Mutating a minibinder against barstar

The target was barstar (barnase inhibitor) from Streptomyces.

Target sequence: MAVFYDYFSAPDDRAAASAFAEGPEDAGFDTVCVKAIDPAVLLSQAVALLVREPFSRVIEYPRFCDLVTSPEAENICVLTLPDEMRDALAAAPCERLAEICIPWAQAEEFHGATDPGSLADFLNELAAVAGRARPLAHRLYCRVLV

Starting binder: SEELKELFEEFYEKFGEPSKYFDFGNLVLSKEEKKKEVKETKKYREEKLFIVNYYKERYEIKKANQ

Predicted structure:
Amino acid sequence: MAVFYDYFSAPDDRAAASAFAEGPEDAGFDTVCVKAIDPAVLLSQAVALLVREPFSRVIEYPRFCDLVTSPEAENICVLTLPDEMRDALAAAPCERLAEICIPWAQAEEFHGATDPGSLADFLNELAAVAGRARPLAHRLYCRVLV
Amino acid sequence: SEELKELFEEFYEKFGEPSKYFDFGNLVLSKEEKKKEVKETKKYREEKLFIVNYYKERYEIKKANQ
Repeated sequence: MAVFYDYFSAPDDRAAASAFAEGPEDAGFDTVCVKAIDPAVLLSQAVALLVREPFSRVIEYPRFCDLVTSPEAENICVLTLPDEMRDALAAAPCERLAEICIPWAQAEEFHGATDPGSLADFLNELAAVAGRARPLAHRLYCRVLV
Repeated sequence: SEELKELFEEFYEKFGEPSKYFDFGNLVLSKEEKKKEVKETKKYREEKLFIVNYYKERYEIKKANQ
């Protein structure tokens, strides 16, 4: 049983919001589908490690998890992600992503249920999306499906 | 703001509770795997609504402070 997170790039908030009902992969956006990796609780911790800043700083970045879809929807939302997050992921070497996954896997919210290798697989895919997005001035988003 | 900080701390704590709703096995999903798992987990939706509700409440607080 899981919560589903679609991390994707889009040219702007309106384009990203259009992925609400069908999901960004079906709508043709560059997408990584992952379980359980919430942007506010978990991805933010990885980014904090990556950029060597406190977690409290990352969650205050402009565009951190701002809603771009109707607040009336019950079980789906599409959220913005900071450009700082896109840039950090796009610039990170593969070995740096693998390195931070060791302490990241220790986050209490994982309950010891994951490993650095699985987390690195996710981050490498997300970093690839970010790397393709940055030269196009596309931004990152996350669709949450519960 | 203090209101946003308190909301986040509550969400963070609830998200961190041991829960049958969070499956960290096989994290990255193919399109086919996602379709299958979405169908299988729909019946536990109500216990997971707090996640979407956090982002909605966060939005409302930020809107009110503008």

All structures and binding outcomes here were computational predictions, not measurements.

1. With binder mutations Y21L and Y55K, the modelled interface deteriorated sharply, and the starting design remained the incumbent. Y21 had touched target M1, while Y55, in the second helix, had hydrogen-bonded to target D38 and nestled against A40, C65, C77 and L79. The variant could not be placed reliably. A charge in that largely nonpolar patch was a plausible cause, though neither mutation was tested alone.

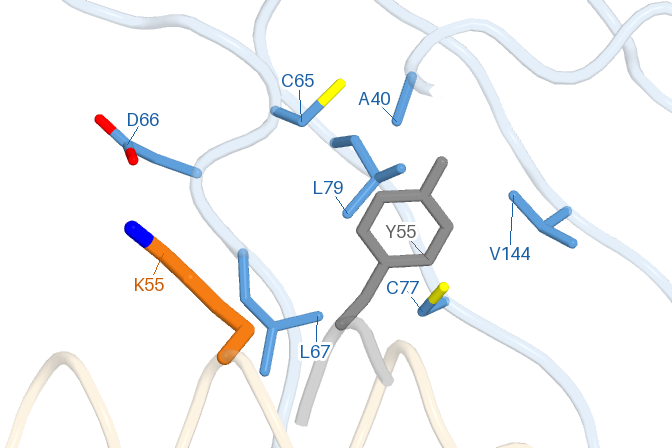
Y55K laid onto the incumbent's pose near target A40, C65, C77 and L79, with the old side chain gray, the new one orange and target residues blue. Each close-up shows one of several predicted models, with close polar atoms joined by dashes; only those that persist from model to model count as bonds in the text.

2. F15L and R58A made the modelled interface deteriorate. In the first helix, L15 still met target D38 and V41 but no longer reached L42 or E109. A58 gave up a salt bridge to target D66 and hydrogen bonds to the F64 and C65 backbone. Either shortening could have been responsible.

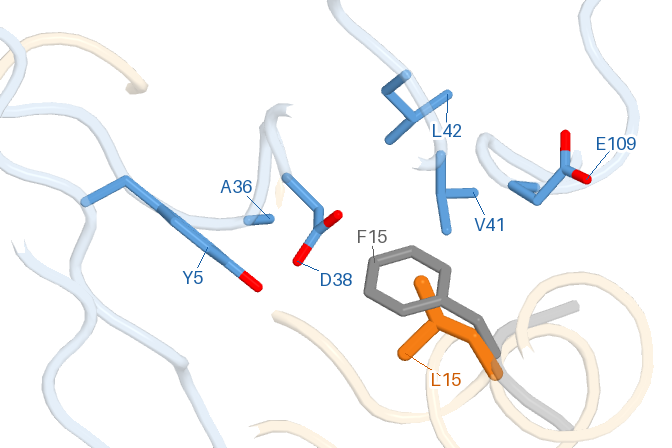
F15L beside target D38, V41, L42 and E109.

3. F8L with F24I left the modelled interface about the same. L8 kept target F55 but lost A40 and I59; in the binder's loop, I24 kept target A36 and A113 but lost F110. Smaller hydrophobic residues apparently sufficed, but the incumbent stayed.

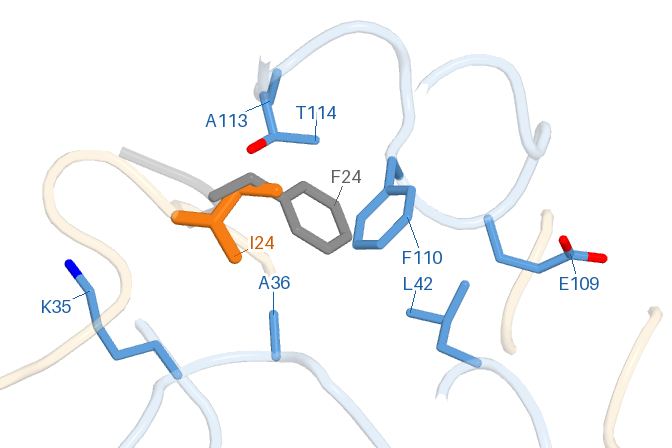
F24I among target A36, F110 and A113.

4. Y12K and K34E improved the modelled interface and were carried forward. K12 traded hydrogen bonds to target Q45 and E109 for a salt bridge to E109, still lying against V41 and F55. E34 replaced a salt bridge to target D6 with a like-charge approach, while binder K35 gained a bridge to target D26. The new ion pairs may have outweighed that repulsion, but neither mutation could be credited alone.

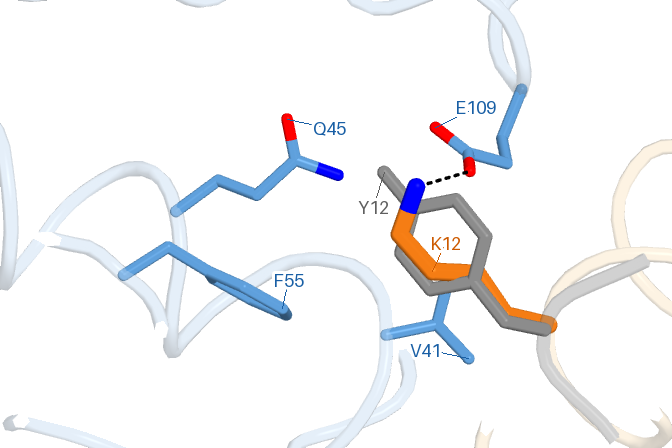
Y12K with target V41, Q45, F55 and E109.

5. After V28I and Y44D, the modelled interface deteriorated. I28 added target D121 to its F122 contact, and D44 still touched target M1, so the local contacts offered little explanation. Losses elsewhere, including the salt bridge from binder E37 to target K35, may have mattered.

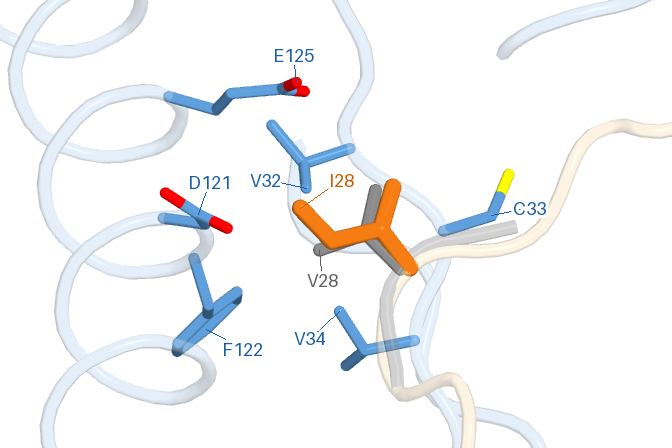
V28I near target D121 and F122.

6. G16H and V28A caused the modelled interface to deteriorate. H16 kept its backbone hydrogen bond to target H111 and reached E108, but A28 lost target F122. Binder G25 and L29 also lost backbone hydrogen bonds to target K35 and C33, suggesting that the loop had loosened from the target's strand.

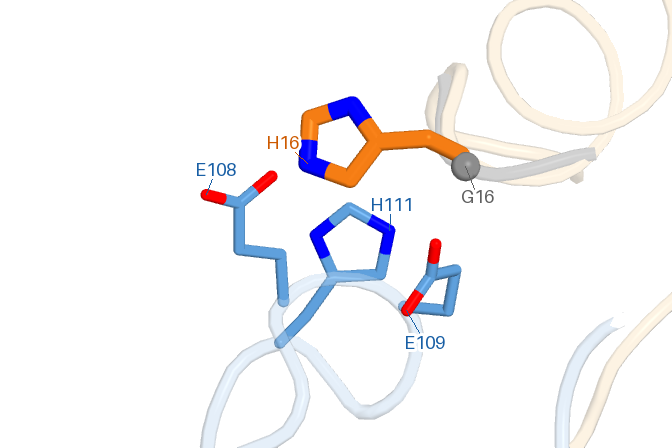
G16H beside target E108, E109 and H111.

7. Under G25L and R58Q, the modelled interface deteriorated severely, and no dependable binding mode was predicted. The G25 backbone had bonded to target K35, and R58 had paired with target D66. Leucine may have distorted a loop shape suited to glycine, while glutamine lacked the charge for a salt bridge.

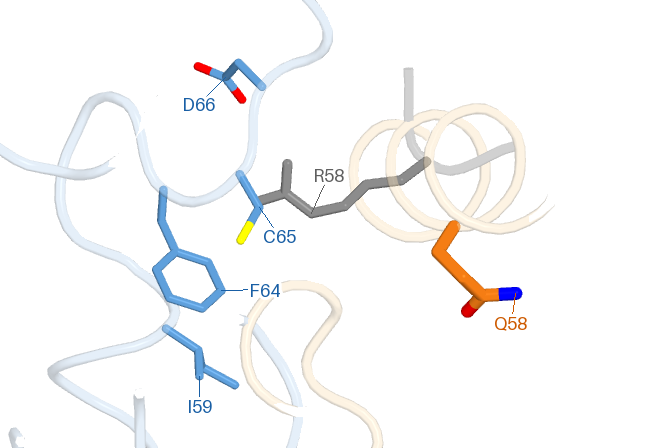
R58Q laid onto the incumbent's pose near target F64, C65 and D66.

8. G16N and I51Y produced no appreciable change in the modelled interface and were not kept. N16 only grazed target H111, but binder F15 took over the backbone hydrogen bond, perhaps compensating. Y51 rested on target V3 as isoleucine had, suggesting room for a ring.

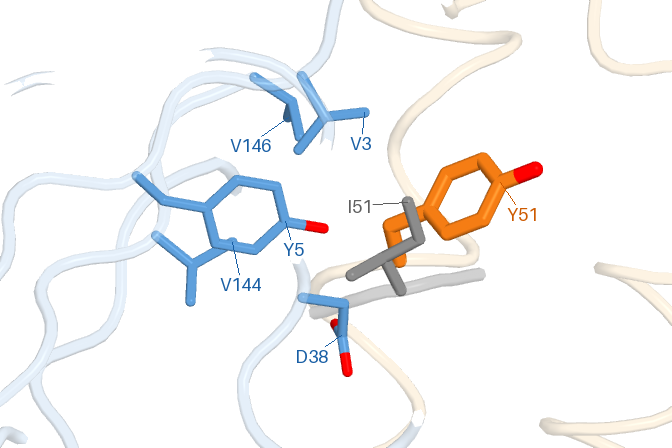
I51Y near target V3 and Y5.

9. The trial of V38L and K48P saw the modelled interface deteriorate. L38 retained target F4 and L145. P48 stayed against target V3 and V146 and added M1, but lost lysine's hydrogen bond to the A2 backbone. Proline, lacking an amide hydrogen, may have disturbed the second helix.

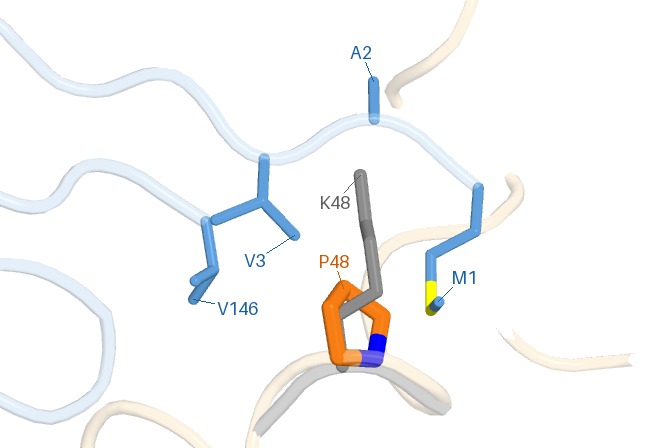
K48P with target M1, A2, V3 and V146.

10. With L49N and Y59W, the modelled interface held level, and the incumbent stood. N49 merely brushed target E74 and N75, where leucine had sat closely, while W59 kept target L67 and extended to P71. The loss and gain may have cancelled.

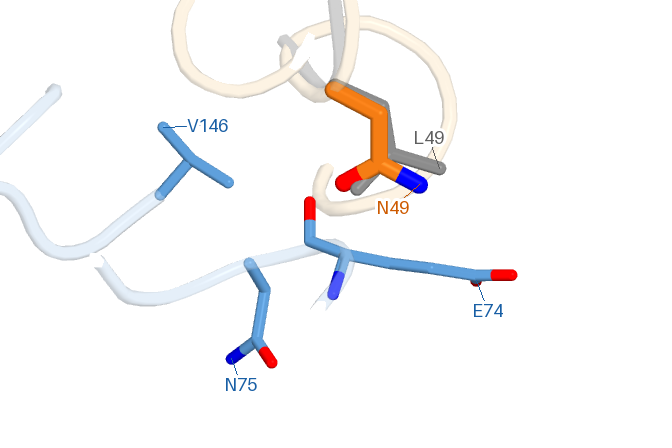
L49N beside target E74, N75 and V146.

11. V28I and K48R left the modelled interface essentially unchanged and were dropped. I28 again added target D121, and R48 preserved the hydrogen bond to the target's A2 backbone. This cast suspicion on Y44D in trial 5, unless K48R was masking a cost of V28I here.

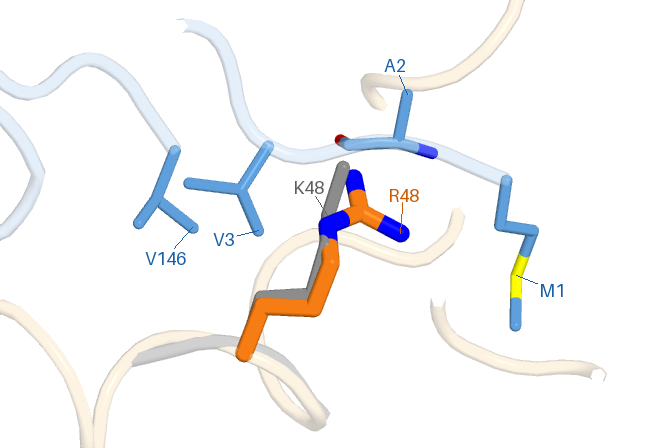
K48R among target M1, A2, V3 and V146.

12. On introducing Y21N and R58K, the modelled interface improved, giving a new incumbent. The backbone pairing of binder position 21 moved from target A2 to M1. K58 lost arginine's packing against target F64 but kept the D66 salt bridge and hydrogen bonds to the F64 and C65 backbone. Binder F24 and L27 gained target L42 and I37, respectively, so a better-seated loop may have contributed.

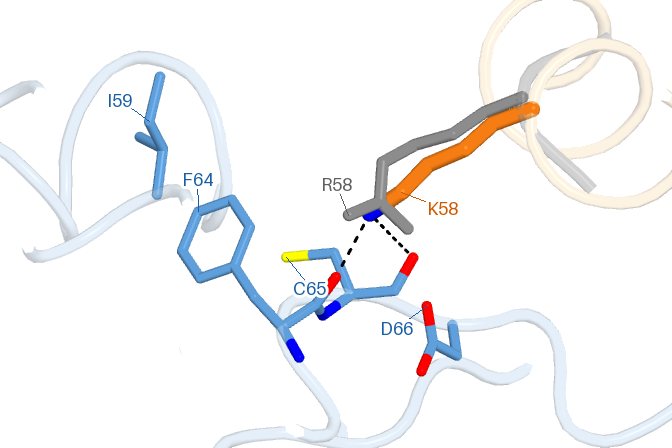
R58K beside target F64, C65 and D66.

13. P18K together with K48L improved the modelled interface, and both entered the incumbent. K18 gave up proline's contact with target H111, but binder S19 and K20 formed hydrogen bonds to that histidine, and S19 also bonded to the target's E109 backbone. L48 lost the bond to target A2 while still covering M1, V3 and V146. Removing proline may have let its neighbours settle, and leucine plausibly suited the nonpolar patch; their contributions were not separated.

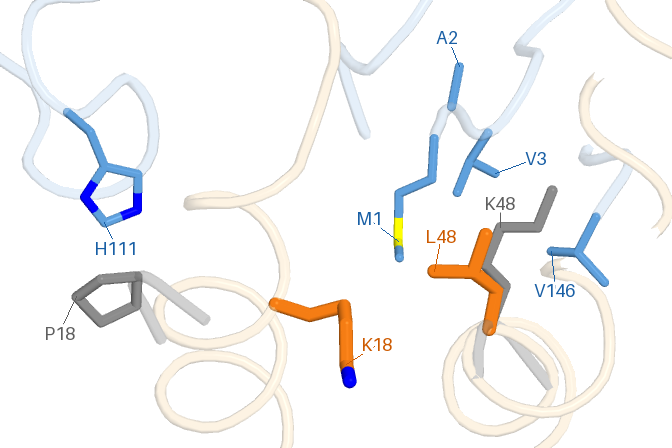
K48L and P18K with target M1, V3, H111 and V146.

14. R45Q and L49F made little difference to the modelled interface and were set aside. Q45 lost target N75 but kept the hydrogen bond to the V146 backbone, which evidently needed no positive charge. F49 retained target E74 and N75 and added V146, without a net benefit.

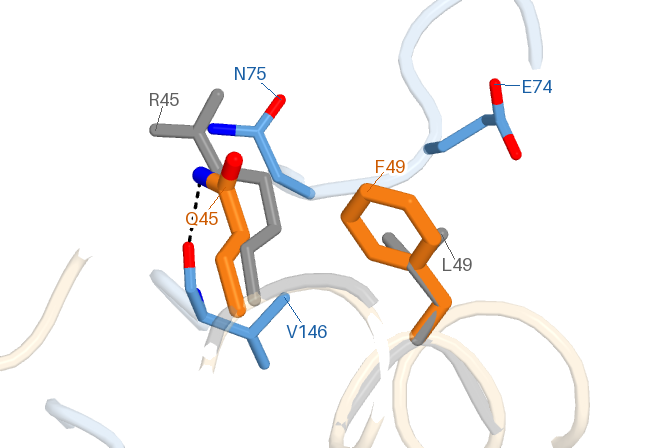
L49F and R45Q near target E74, N75 and V146.

15. With I51R and K56R, the modelled interface deteriorated greatly. R51 still touched target V3, and R56 added hydrogen bonds to the target's P71 and E74 backbone, yet binder F22 lost target V3 and A36. A bulky charge beside V3 may have unsettled the binder's loop, although K56R could not be cleared.

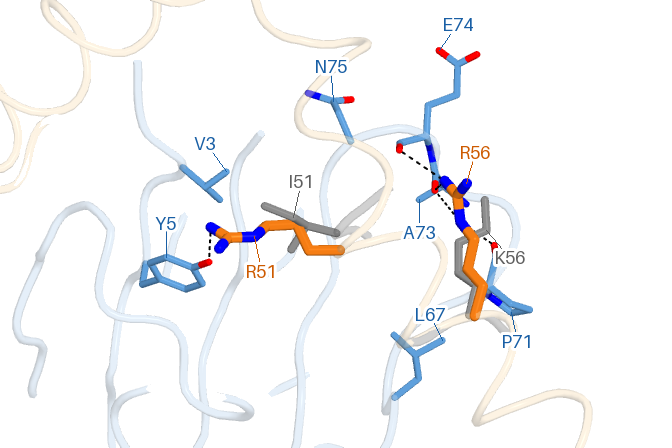
K56R and I51R with target V3, P71, A73 and E74.

16. F22K and I51Q led the modelled interface to deteriorate. K22 scarcely reached target M1, V3 or A36, which the phenyl ring had covered, and binder D23 lost its backbone pairing with target M1. Q51 kept target V3 and gained a hydrogen bond to Y5. As in trial 15, reduced hydrophobic cover around V3 was a possible cause.

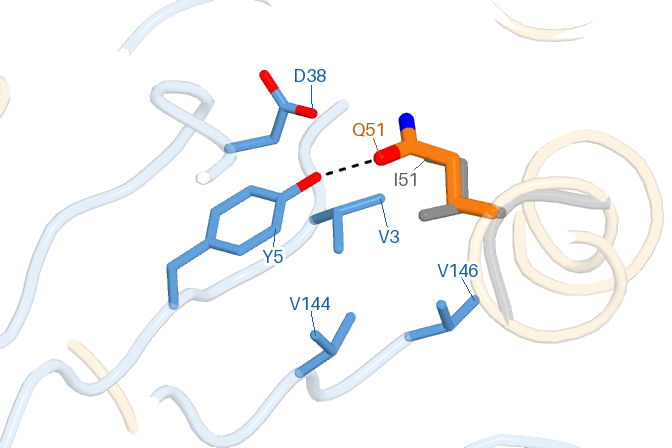
I51Q beside target V3 and Y5.

17. F11K and the reversion E34K left the modelled interface much as it was, so neither was adopted. K11 kept target V41 and formed a salt bridge to D38. K34 regained its bridge to target D6 but approached the like-charged R143, and binder K35 lost its bridge to target D26. These electrostatic changes may have balanced out.

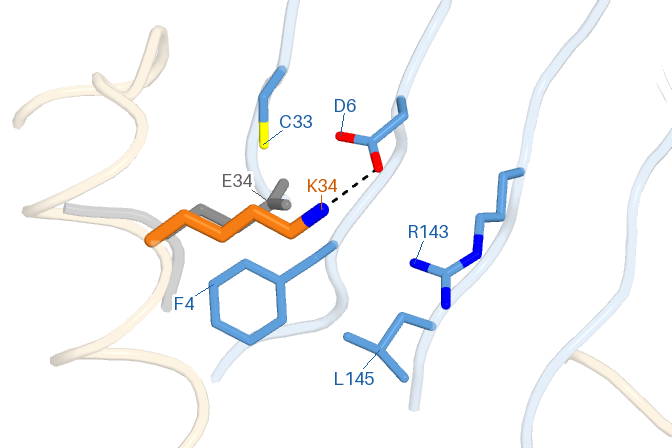
E34K among target F4, D6, C33 and R143.

18. After L48M and Y55L, the modelled interface held steady, and the incumbent was retained. M48 exchanged target V146 for A2. L55 lost the hydrogen bond to target D38 and contact with A40 and C65, but kept C77 and L79 and added L67. Set beside trial 1, this suggested that nonpolar character mattered more at position 55 than the hydroxyl did.

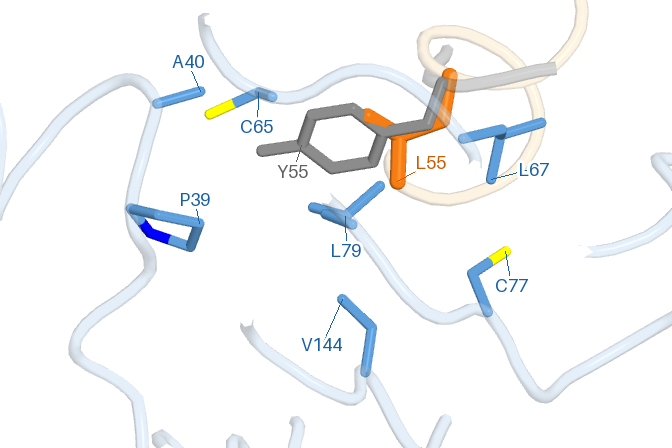
Y55L near target A40, C65, L67, C77 and L79.

The best design came from trial 13 and carried Y12K, P18K, Y21N, K34E, K48L and R58K. Its modelled interface was confidently predicted and greatly improved over the start.

Final binder: SEELKELFEEFKEKFGEKSKNFDFGNLVLSKEEEKKEVKETKKYREELLFIVNYYKEKYEIKKANQ

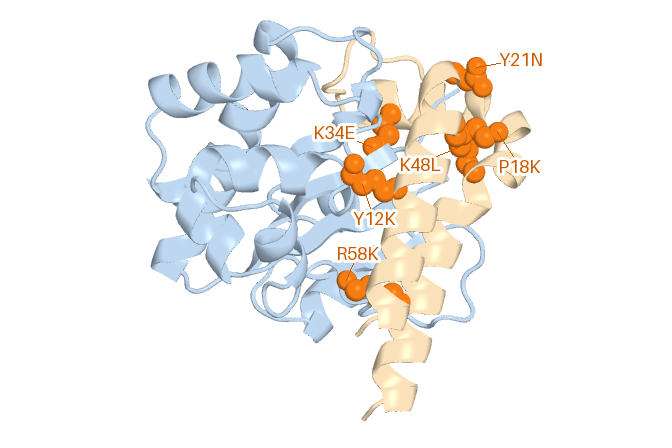
The whole final complex, with the target pale blue, the binder pale orange and side chains that differ from the start as orange spheres.

The predictions favored a binder that combined hydrophobic cover with selected ion pairs, although paired mutations made each positional preference an inference. In the first helix, they favored a nonpolar residue at 8 against target F55, phenylalanine at 15 against target V41 and L42, lysine at 12 facing target E109, and hydrogen bonds from 19 and 20 to target H111. In the loop, they favored F22 over target V3, hydrophobic residues at 24 and 28, glycine at 25, and backbone pairing from 27 and 29 to target K35 and C33. In the second helix, they favored nonpolar or aromatic residues at 48, 51 and 55, and a positive charge at 58 for target D66.

The changes to avoid, on these predictions, were charges at binder positions 22, 51 or 55, aspartate at 44, proline at 48, leucine at 15 or 25, alanine at 28, and a neutral residue at 58. Extra hydrogen bonds or salt bridges did not reliably improve the modelled interface.